User: A methionine sits in a loop near the end of this topoisomerase chain, beside a helix studded with charges. How does a minibinder fit there?

Target: MSNKDRVDSLLEVEKILEDLREKNKTVPIVVEGIRDKESLRKLEIKGKIIIVNRGITLSDFCDQLSMKYSEIIILTDWDRKGGKICSIIIKSLAGRTRCDIEIRKRFAQHTTIKNVEELPSWIENMKMKMGKRTP

Starting binder: EEEEEEERAEIELEILKRAESLVLDFAKDFEKASKKSGGSGSEEAQQILQALYLMLLYIRRKLRKVREKMEERRRRRKKKKKQ

The two are predicted to dock like this:
């Protein structure tokens, strides 16, 4: 990755975070775990963040979401497992609660990491790697 | 007042675009020169390159903010004209 590519990726991630921060003022974020939530808080995402409830089925979890919210932002991991969770949530909430997956897609497009938990360290590593030669 | 704000934004945009071009060109030239010199100055060169690319990041972030402010002003003018 070139130094110009590192600048471009950081700018895109900063824009994604700004968009997320603004939308999260009124729309909750759904994440897989507490470490995802903690990482988002480090990035000054201050709105409602909901952790997937492992004590019930995803269908029951989605029923609960639909009773409270007209829209959610899905930020489950963007690996194979997190993608399955995302797909199940979208299908369960179809016609009830709108699901924003675009922010998740944008993070996947502009980073090499697989979840929001890694975002704070990824940002710091990108800054620290500026000036280093690529292989 | 709105005209004065817009004029300041245009000047700021022009200054930042000039700064961006200069910093990027210098960083590319310095990177080429650094590769030719080999390893003897590599840590100092890496620090200078890091500073240059962090400066480029700062300039490009500022450019985005200025462009966003100009676009917001355009939307407000359209809203006022509509009312």
């Amino acid at each position: 990755m070139s130094n110009k590519d590192r600048v471009d990726s950081l700018l895109e991630v900063e824009k994604i975070l700004e968009d997320l921060r603004e939308k999260n003022k009124t729309v909750p974020i759904v994440v897989e775990g507490i470490r995802d939530k903690e990482s988002l808080r480090k990035l000054e995402i201050k709105g409602k963040i909901i952790i997937v409830n492992r004590g019930i089925t995803l269908s029951d979890f989605c029923d609960q979401l639909s009773m409270k919210y007209s829209e959610i932002i899905i930020l489950t991991d963007w690996d194979r497992k997190g993608g399955k969770i995302c797909s199940i949530i979208i299908k369960s909430l179809a016609g009830r609660t709108r699901c924003d997956i675009e922010i998740r897609k944008r993070f996947a497009q502009h980073t090499t990491i697989k979840n929001v938990e890694e975002l704070p360290s990824w940002i710091e590593n990108m800054k620290m790697k500026m000036g280093k030669r690529t292989p | 007042e709105e005209e004065e704000e817009e004029e300041r934004a245009e000047i700021e945009l022009e200054i930042l675009k000039r700064a961006e071009s200069l910093v990027l060109d210098f960083a590319k030239d310095f990177e080429k020169a650094s590769k030719k010199s080999g390893g003897s100055g590599s840590e100092e060169a890496q620090q200078i390159l890091q500073a240059l690319y962090l400066m480029l990041l700062y300039i490009r972030r500022k450019l985005r903010k200025v462009r966003e402010k100009m676009e917001e002003r355009r939307r407000r003018r359209k809203k006022k004209k509509k009312q």

Advisor: The binder's second helix lies across target V7, L10 and L11, with one end by that methionine, M130, and the other by E14 and E18. All structures and outcomes here are computed predictions, with nothing measured in a lab.

User: Before I order E31D with Y53E, does the pair hurt binding? Binder E31 grazes target N3, and Y53 rests on N3, V7 and M130.

Advisor: Yes, predicted binding suffers badly, and no reliable pose emerges. Replacing an aromatic ring with a charge probably spoils the nonpolar contact, though E31D may contribute.

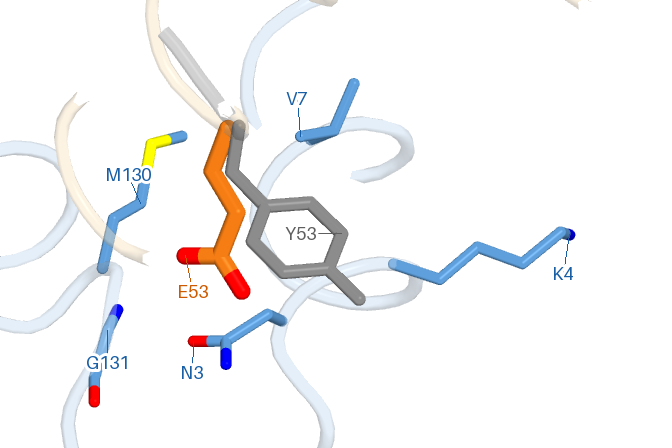
Y53E laid onto the earlier pose near target N3, V7 and M130, with the old side chain gray, the new one orange and target residues blue. Throughout, dashed lines are the polar contacts of just the one model drawn; a bond that most other predictions lack is treated as absent in the text.

User: Is E31H with L56I an improvement or a regression? Binder L56 leans on target V7.

Advisor: A large predicted regression, again without a dependable pose. Isoleucine branches close to the backbone and may suit this helix less, but either mutation could be responsible.

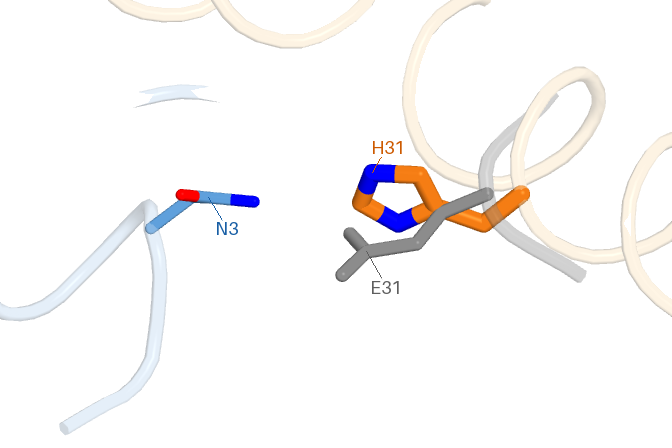
E31H laid onto the earlier pose beside target N3.

User: Stronger or weaker with R61V and R64Y? Both arginines form salt bridges with target E14. R64 also pairs with E18, touches K15 and hydrogen-bonds to the L11 backbone.

Advisor: Stronger, by prediction, and this becomes the running best. V61 rests against E14, while Y64 lies on K15 and D19 and hydrogen-bonds to D19. Charged side chains have nonpolar stems, and covering those may be worth more than exposed salt bridges. The pair shares the credit.

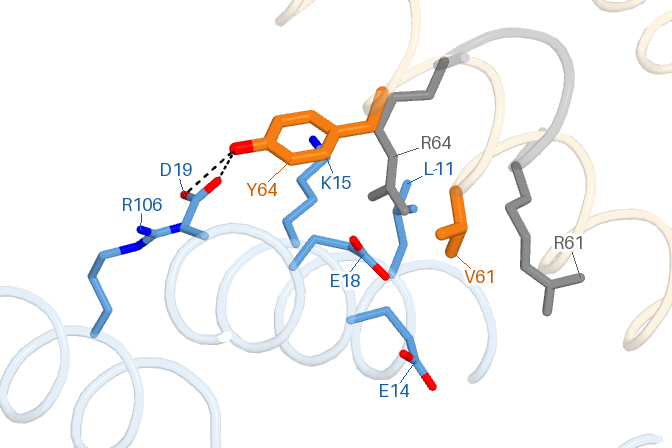
R64Y and R61V by target L11, E14, K15, E18 and D19.

User: Building on that, would S40N with L54R hurt? Binder S40 brushes target R133, and L54 sits against K127 and M130.

Advisor: Yes, modelled binding falls sharply. N40 makes a backbone hydrogen bond to R133, and R54 bonds to the K127 backbone but leaves M130. Losing nonpolar cover and placing a positive charge beside lysine are plausible costs.

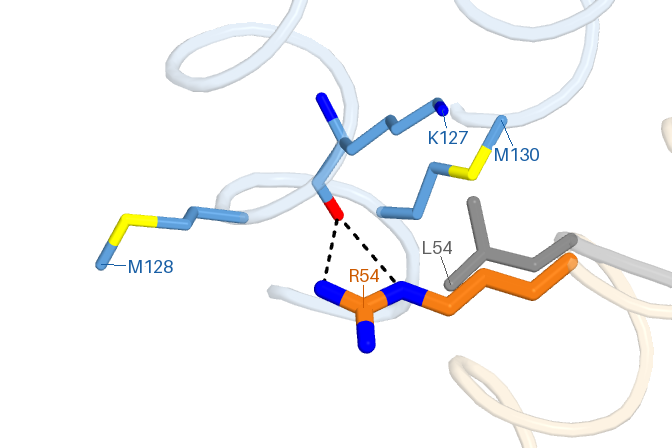
L54R near target K127, M128 and M130.

User: Do S40D and K65W improve on the running best? Binder K65 touches target E18 and forms a salt bridge with it.

Advisor: No, they are a predicted regression. D40 meets R133, and W65 contacts E22 instead of E18. The lost charge pair may matter, or aspartate may disturb the binder's loop.

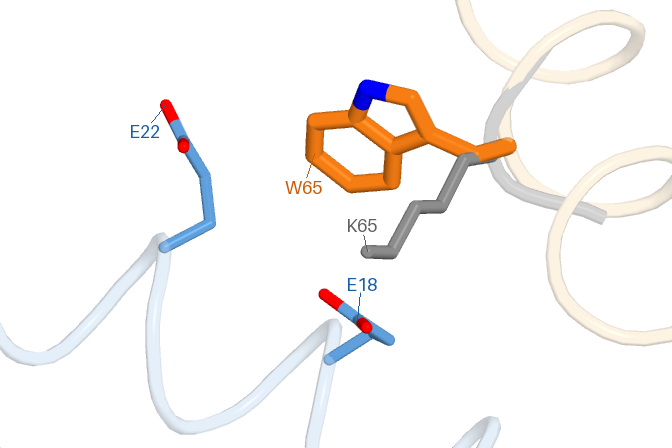
K65W near target E18 and E22.

User: Stronger or weaker for E31L with L49Q? Binder E31 now hydrogen-bonds to target N3, and L49 lies against G131.

Advisor: Far weaker in the prediction, with no trustworthy pose. Leucine cannot make that hydrogen bond, and polar glutamine may be a poor cover for the glycine.

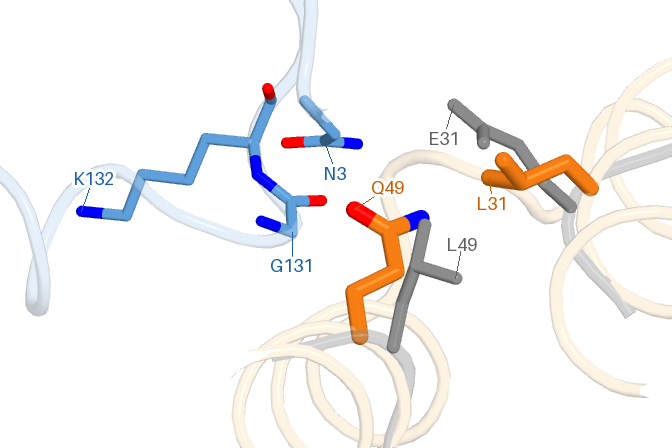
L49Q and E31L laid onto the earlier pose near target N3, G131 and K132.

User: Would Q46M with L54Y harm binding? Binder Q46 skims target M130, G131 and K132, while L54 contacts K127 and M130.

Advisor: Yes, severely, as modelled. M46 settles on K132, and Y54 keeps both partners while bonding to the K127 backbone. These contacts don't explain the drop, though the ring may be too bulky.

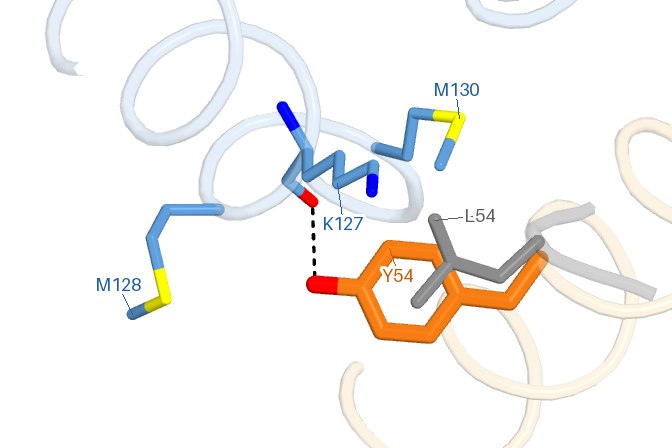
L54Y beside target K127, M128 and M130.

User: Improvement or regression for K35R with Q50D? Binder K35 brushes target R133. Q50 hydrogen-bonds to the K127 backbone and lies on M130.

Advisor: A steep predicted regression, leaving the pose uncertain. Aspartate is shorter and lacks glutamine's hydrogen-bond donor, so it probably cannot hold that backbone. K35R's share is unknown.

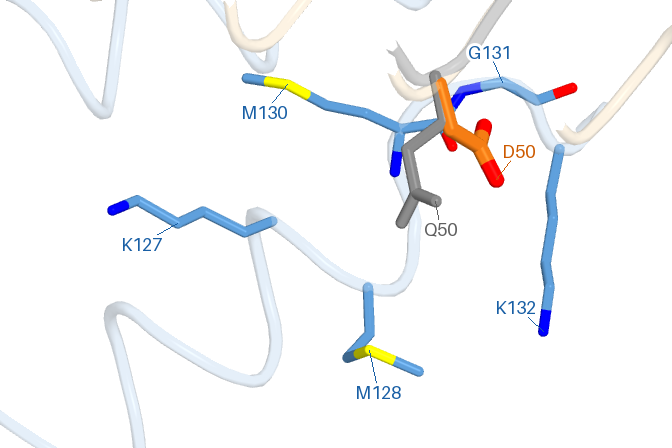
Q50D laid onto the earlier pose by target K127, M128 and M130.

User: Stronger or weaker with L56V and L57M? Binder L56 now only grazes target V7, and L57 covers L10 and L11.

Advisor: Much weaker, computationally. V56 still grazes V7, while M57 adds V7 and E14 to its partners, and binder G39 loses a backbone bond to R133. Flexible methionine may fit less snugly despite reaching further, or valine may weaken the helix.

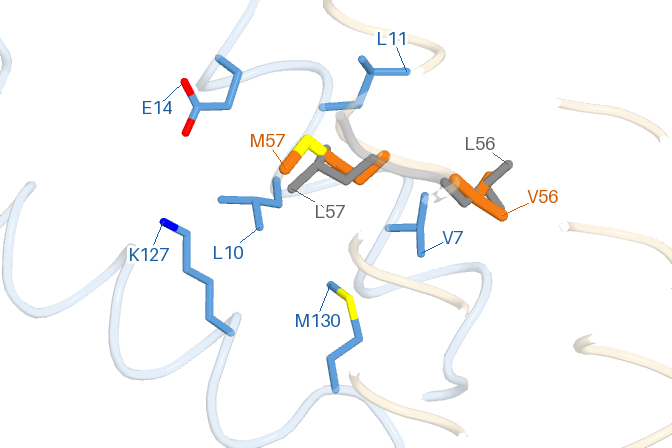
L57M and L56V near target V7, L10, L11 and E14.

User: Before I order K35L with V61I, is there a penalty? Binder K35 is just within reach of target R133, and V61 rests on E14.

Advisor: No, the predicted effect is essentially neutral, so the running best stays. L35 lies against R133 and I61 keeps E14. Position 61 apparently accepts either branched nonpolar residue.

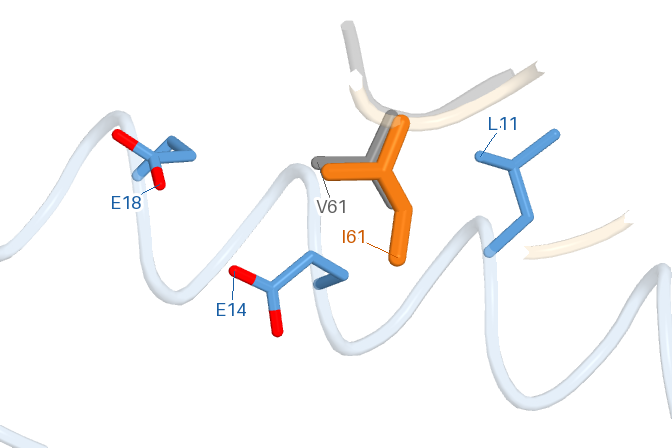
V61I beside target L11, E14 and E18.

User: Are E31S and G39Y an improvement or a regression? Binder E31 bonds to target N3, and the G39 backbone to R133.

Advisor: A regression, in the model. Neither new residue holds a steady target contact. Serine is probably too short to reach N3, and the loop may need glycine's flexibility.

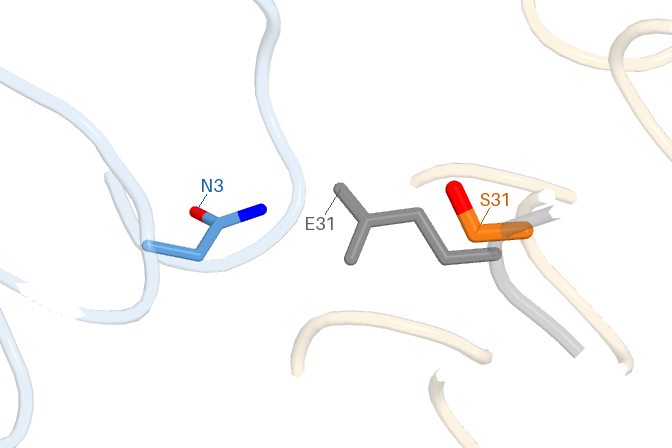
E31S near target N3.

User: Stronger or weaker for L49I with E72R? Binder L49 covers target G131, and E72 has no lasting partner on the target.

Advisor: Predicted to be stronger, making this the running best. I49 stays on G131, while R72 lies against E22 and forms a salt bridge with it. Turning an acid into a base near that glutamate is a likely reason, though neither mutation is tested alone.

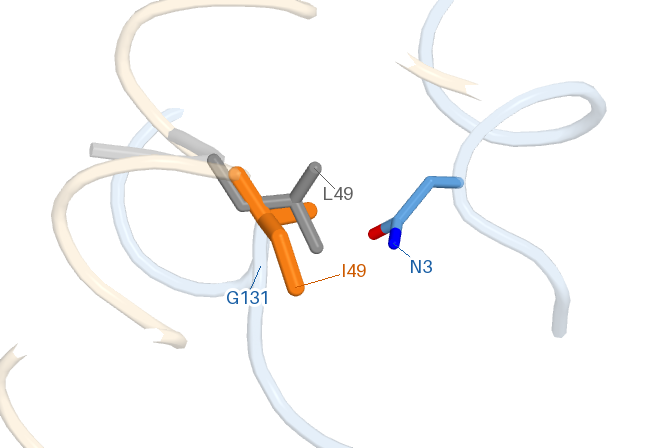
L49I near target N3 and G131.

User: From there, does A45T with Q50K hurt? Binder A45 has no steady target contact. Q50 now bonds to the backbones of target K127 and M128 and touches M130.

Advisor: Yes, expected binding drops heavily, and no convincing pose appears. Lysine probably cannot reproduce the amide's bonds and brings positive charge near K127. Threonine may also strain the helix.

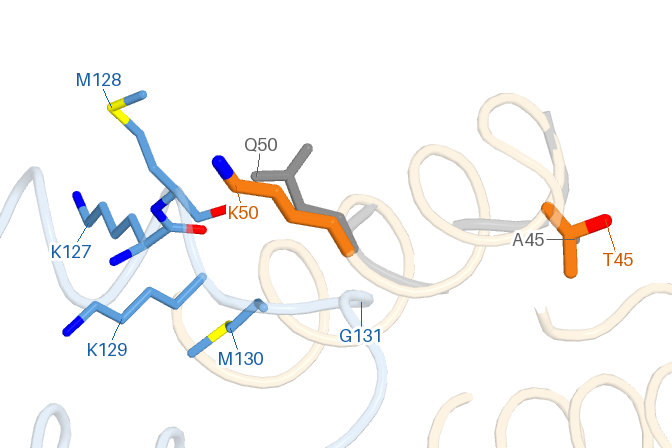
Q50K and A45T laid onto the earlier pose near target K127, M128, M130 and G131.

User: Improvement or regression with I49S and Q50H, changing the residues on target G131 and the K127 and M128 backbone?

Advisor: A predicted regression. S49 leaves G131 and just brushes N3. H50 keeps M130 but makes neither backbone bond. Both losses plausibly loosen the hold on this end of the site.

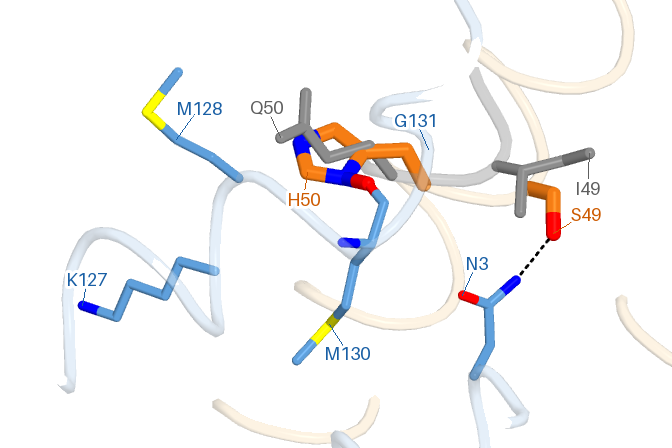
Q50H and I49S near target N3, K127, M128, M130 and G131.

User: Stronger or weaker for D29N with I59V? Neither binder residue steadily touches the target.

Advisor: Neither; predicted binding is about equal, and the running best stands. The replacements also make no steady contact, which probably explains why these mild swaps are tolerated.

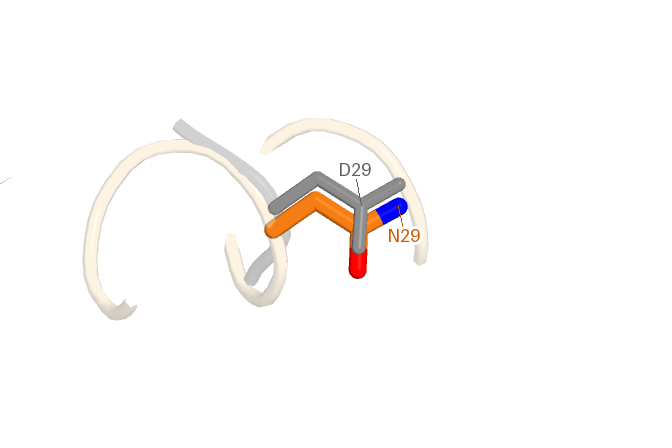
D29N, with no target residue close enough to be drawn.

User: Does I49M with L57Y cost anything? Binder I49 sits on target G131, and L57 on L10 and L11.

Advisor: Yes, modelled binding suffers greatly. Both keep their partners, but elsewhere E31 loses its bond to N3, Q46 leaves G131, and Y64 lies less closely on D19. The larger ring may shift the whole binder, though M49 could contribute.

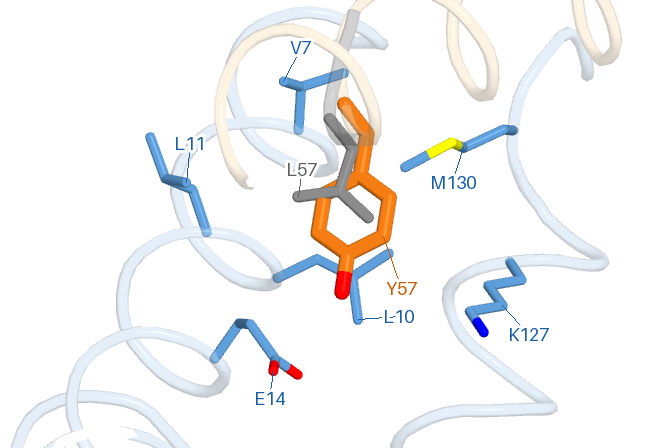
L57Y near target V7, L10, L11 and E14.

User: Is L54E with R72K an improvement or a regression? Binder L54 contacts target K127 and M130, and R72 both lies on and pairs with E22.

Advisor: The prediction is a regression. E54 keeps both neighbors but puts charge against methionine, and Q50 loses its M128 bond. K72 retains the salt bridge without the close packing. Either change could be costly.

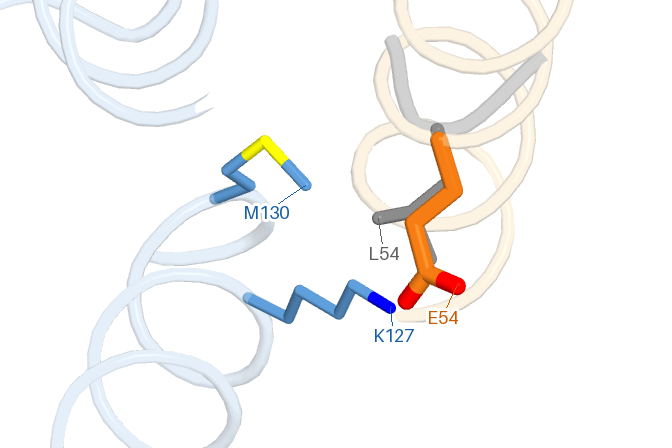
L54E beside target K127 and M130.

User: Stronger or weaker with G39Q and I49Y? Binder G39 now only skims target R133, and I49 covers G131.

Advisor: Far weaker, as computed. Q39 finds no steady partner, Y49 hardly reaches G131, and E31 loses its bond to N3. Tyrosine may be too large to nestle here, or the loop may miss its glycine.

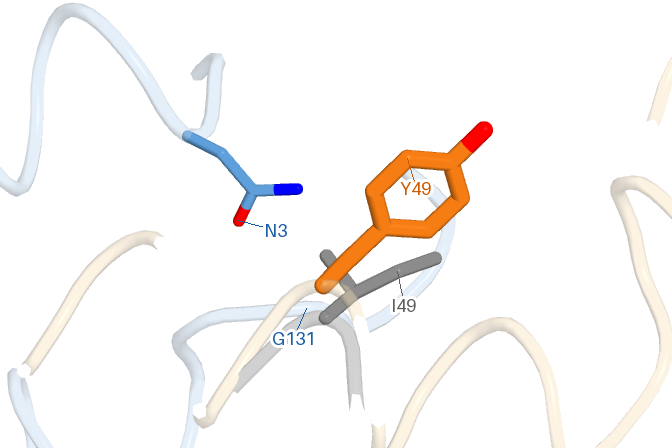
I49Y near target N3 and G131.

User: Which design comes out best overall?

Advisor: The one carrying R61V, R64Y, L49I and E72R. It is predicted to bind far better than the start, with a confidently modelled interface.

Final binder: EEEEEEERAEIELEILKRAESLVLDFAKDFEKASKKSGGSGSEEAQQIIQALYLMLLYIRVKLYKVREKMERRRRRRKKKKKQ

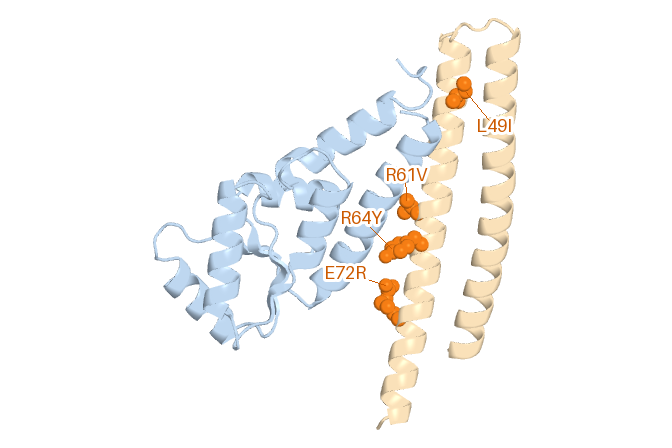
The final complex, with the target pale blue, the binder pale orange and side chains that differ from the start as orange spheres.

User: So what does this target want from a binder?

Advisor: The predictions favor a helix with a closely fitted, largely nonpolar face: isoleucine or leucine at 49 on target G131, Y53 on N3 and V7, L54 on K127 and M130, and L57 on L10 and L11. Binder Q50 supplies an amide for the K127 and M128 backbone, and E31 bonds to N3.

Along the target's charged helix, they favor valine or isoleucine at 61 on E14, tyrosine at 64 across K15, E18 and D19, lysine at 65 by E18, and arginine at 72 for E22.

They disfavor charge at 53 or 54, aromatic bulk at 49, 54 or 57, and the replacements tried for Q50, E31 and G39, even when extra contacts appear. Since all mutations come in pairs, each single-position preference remains an inference.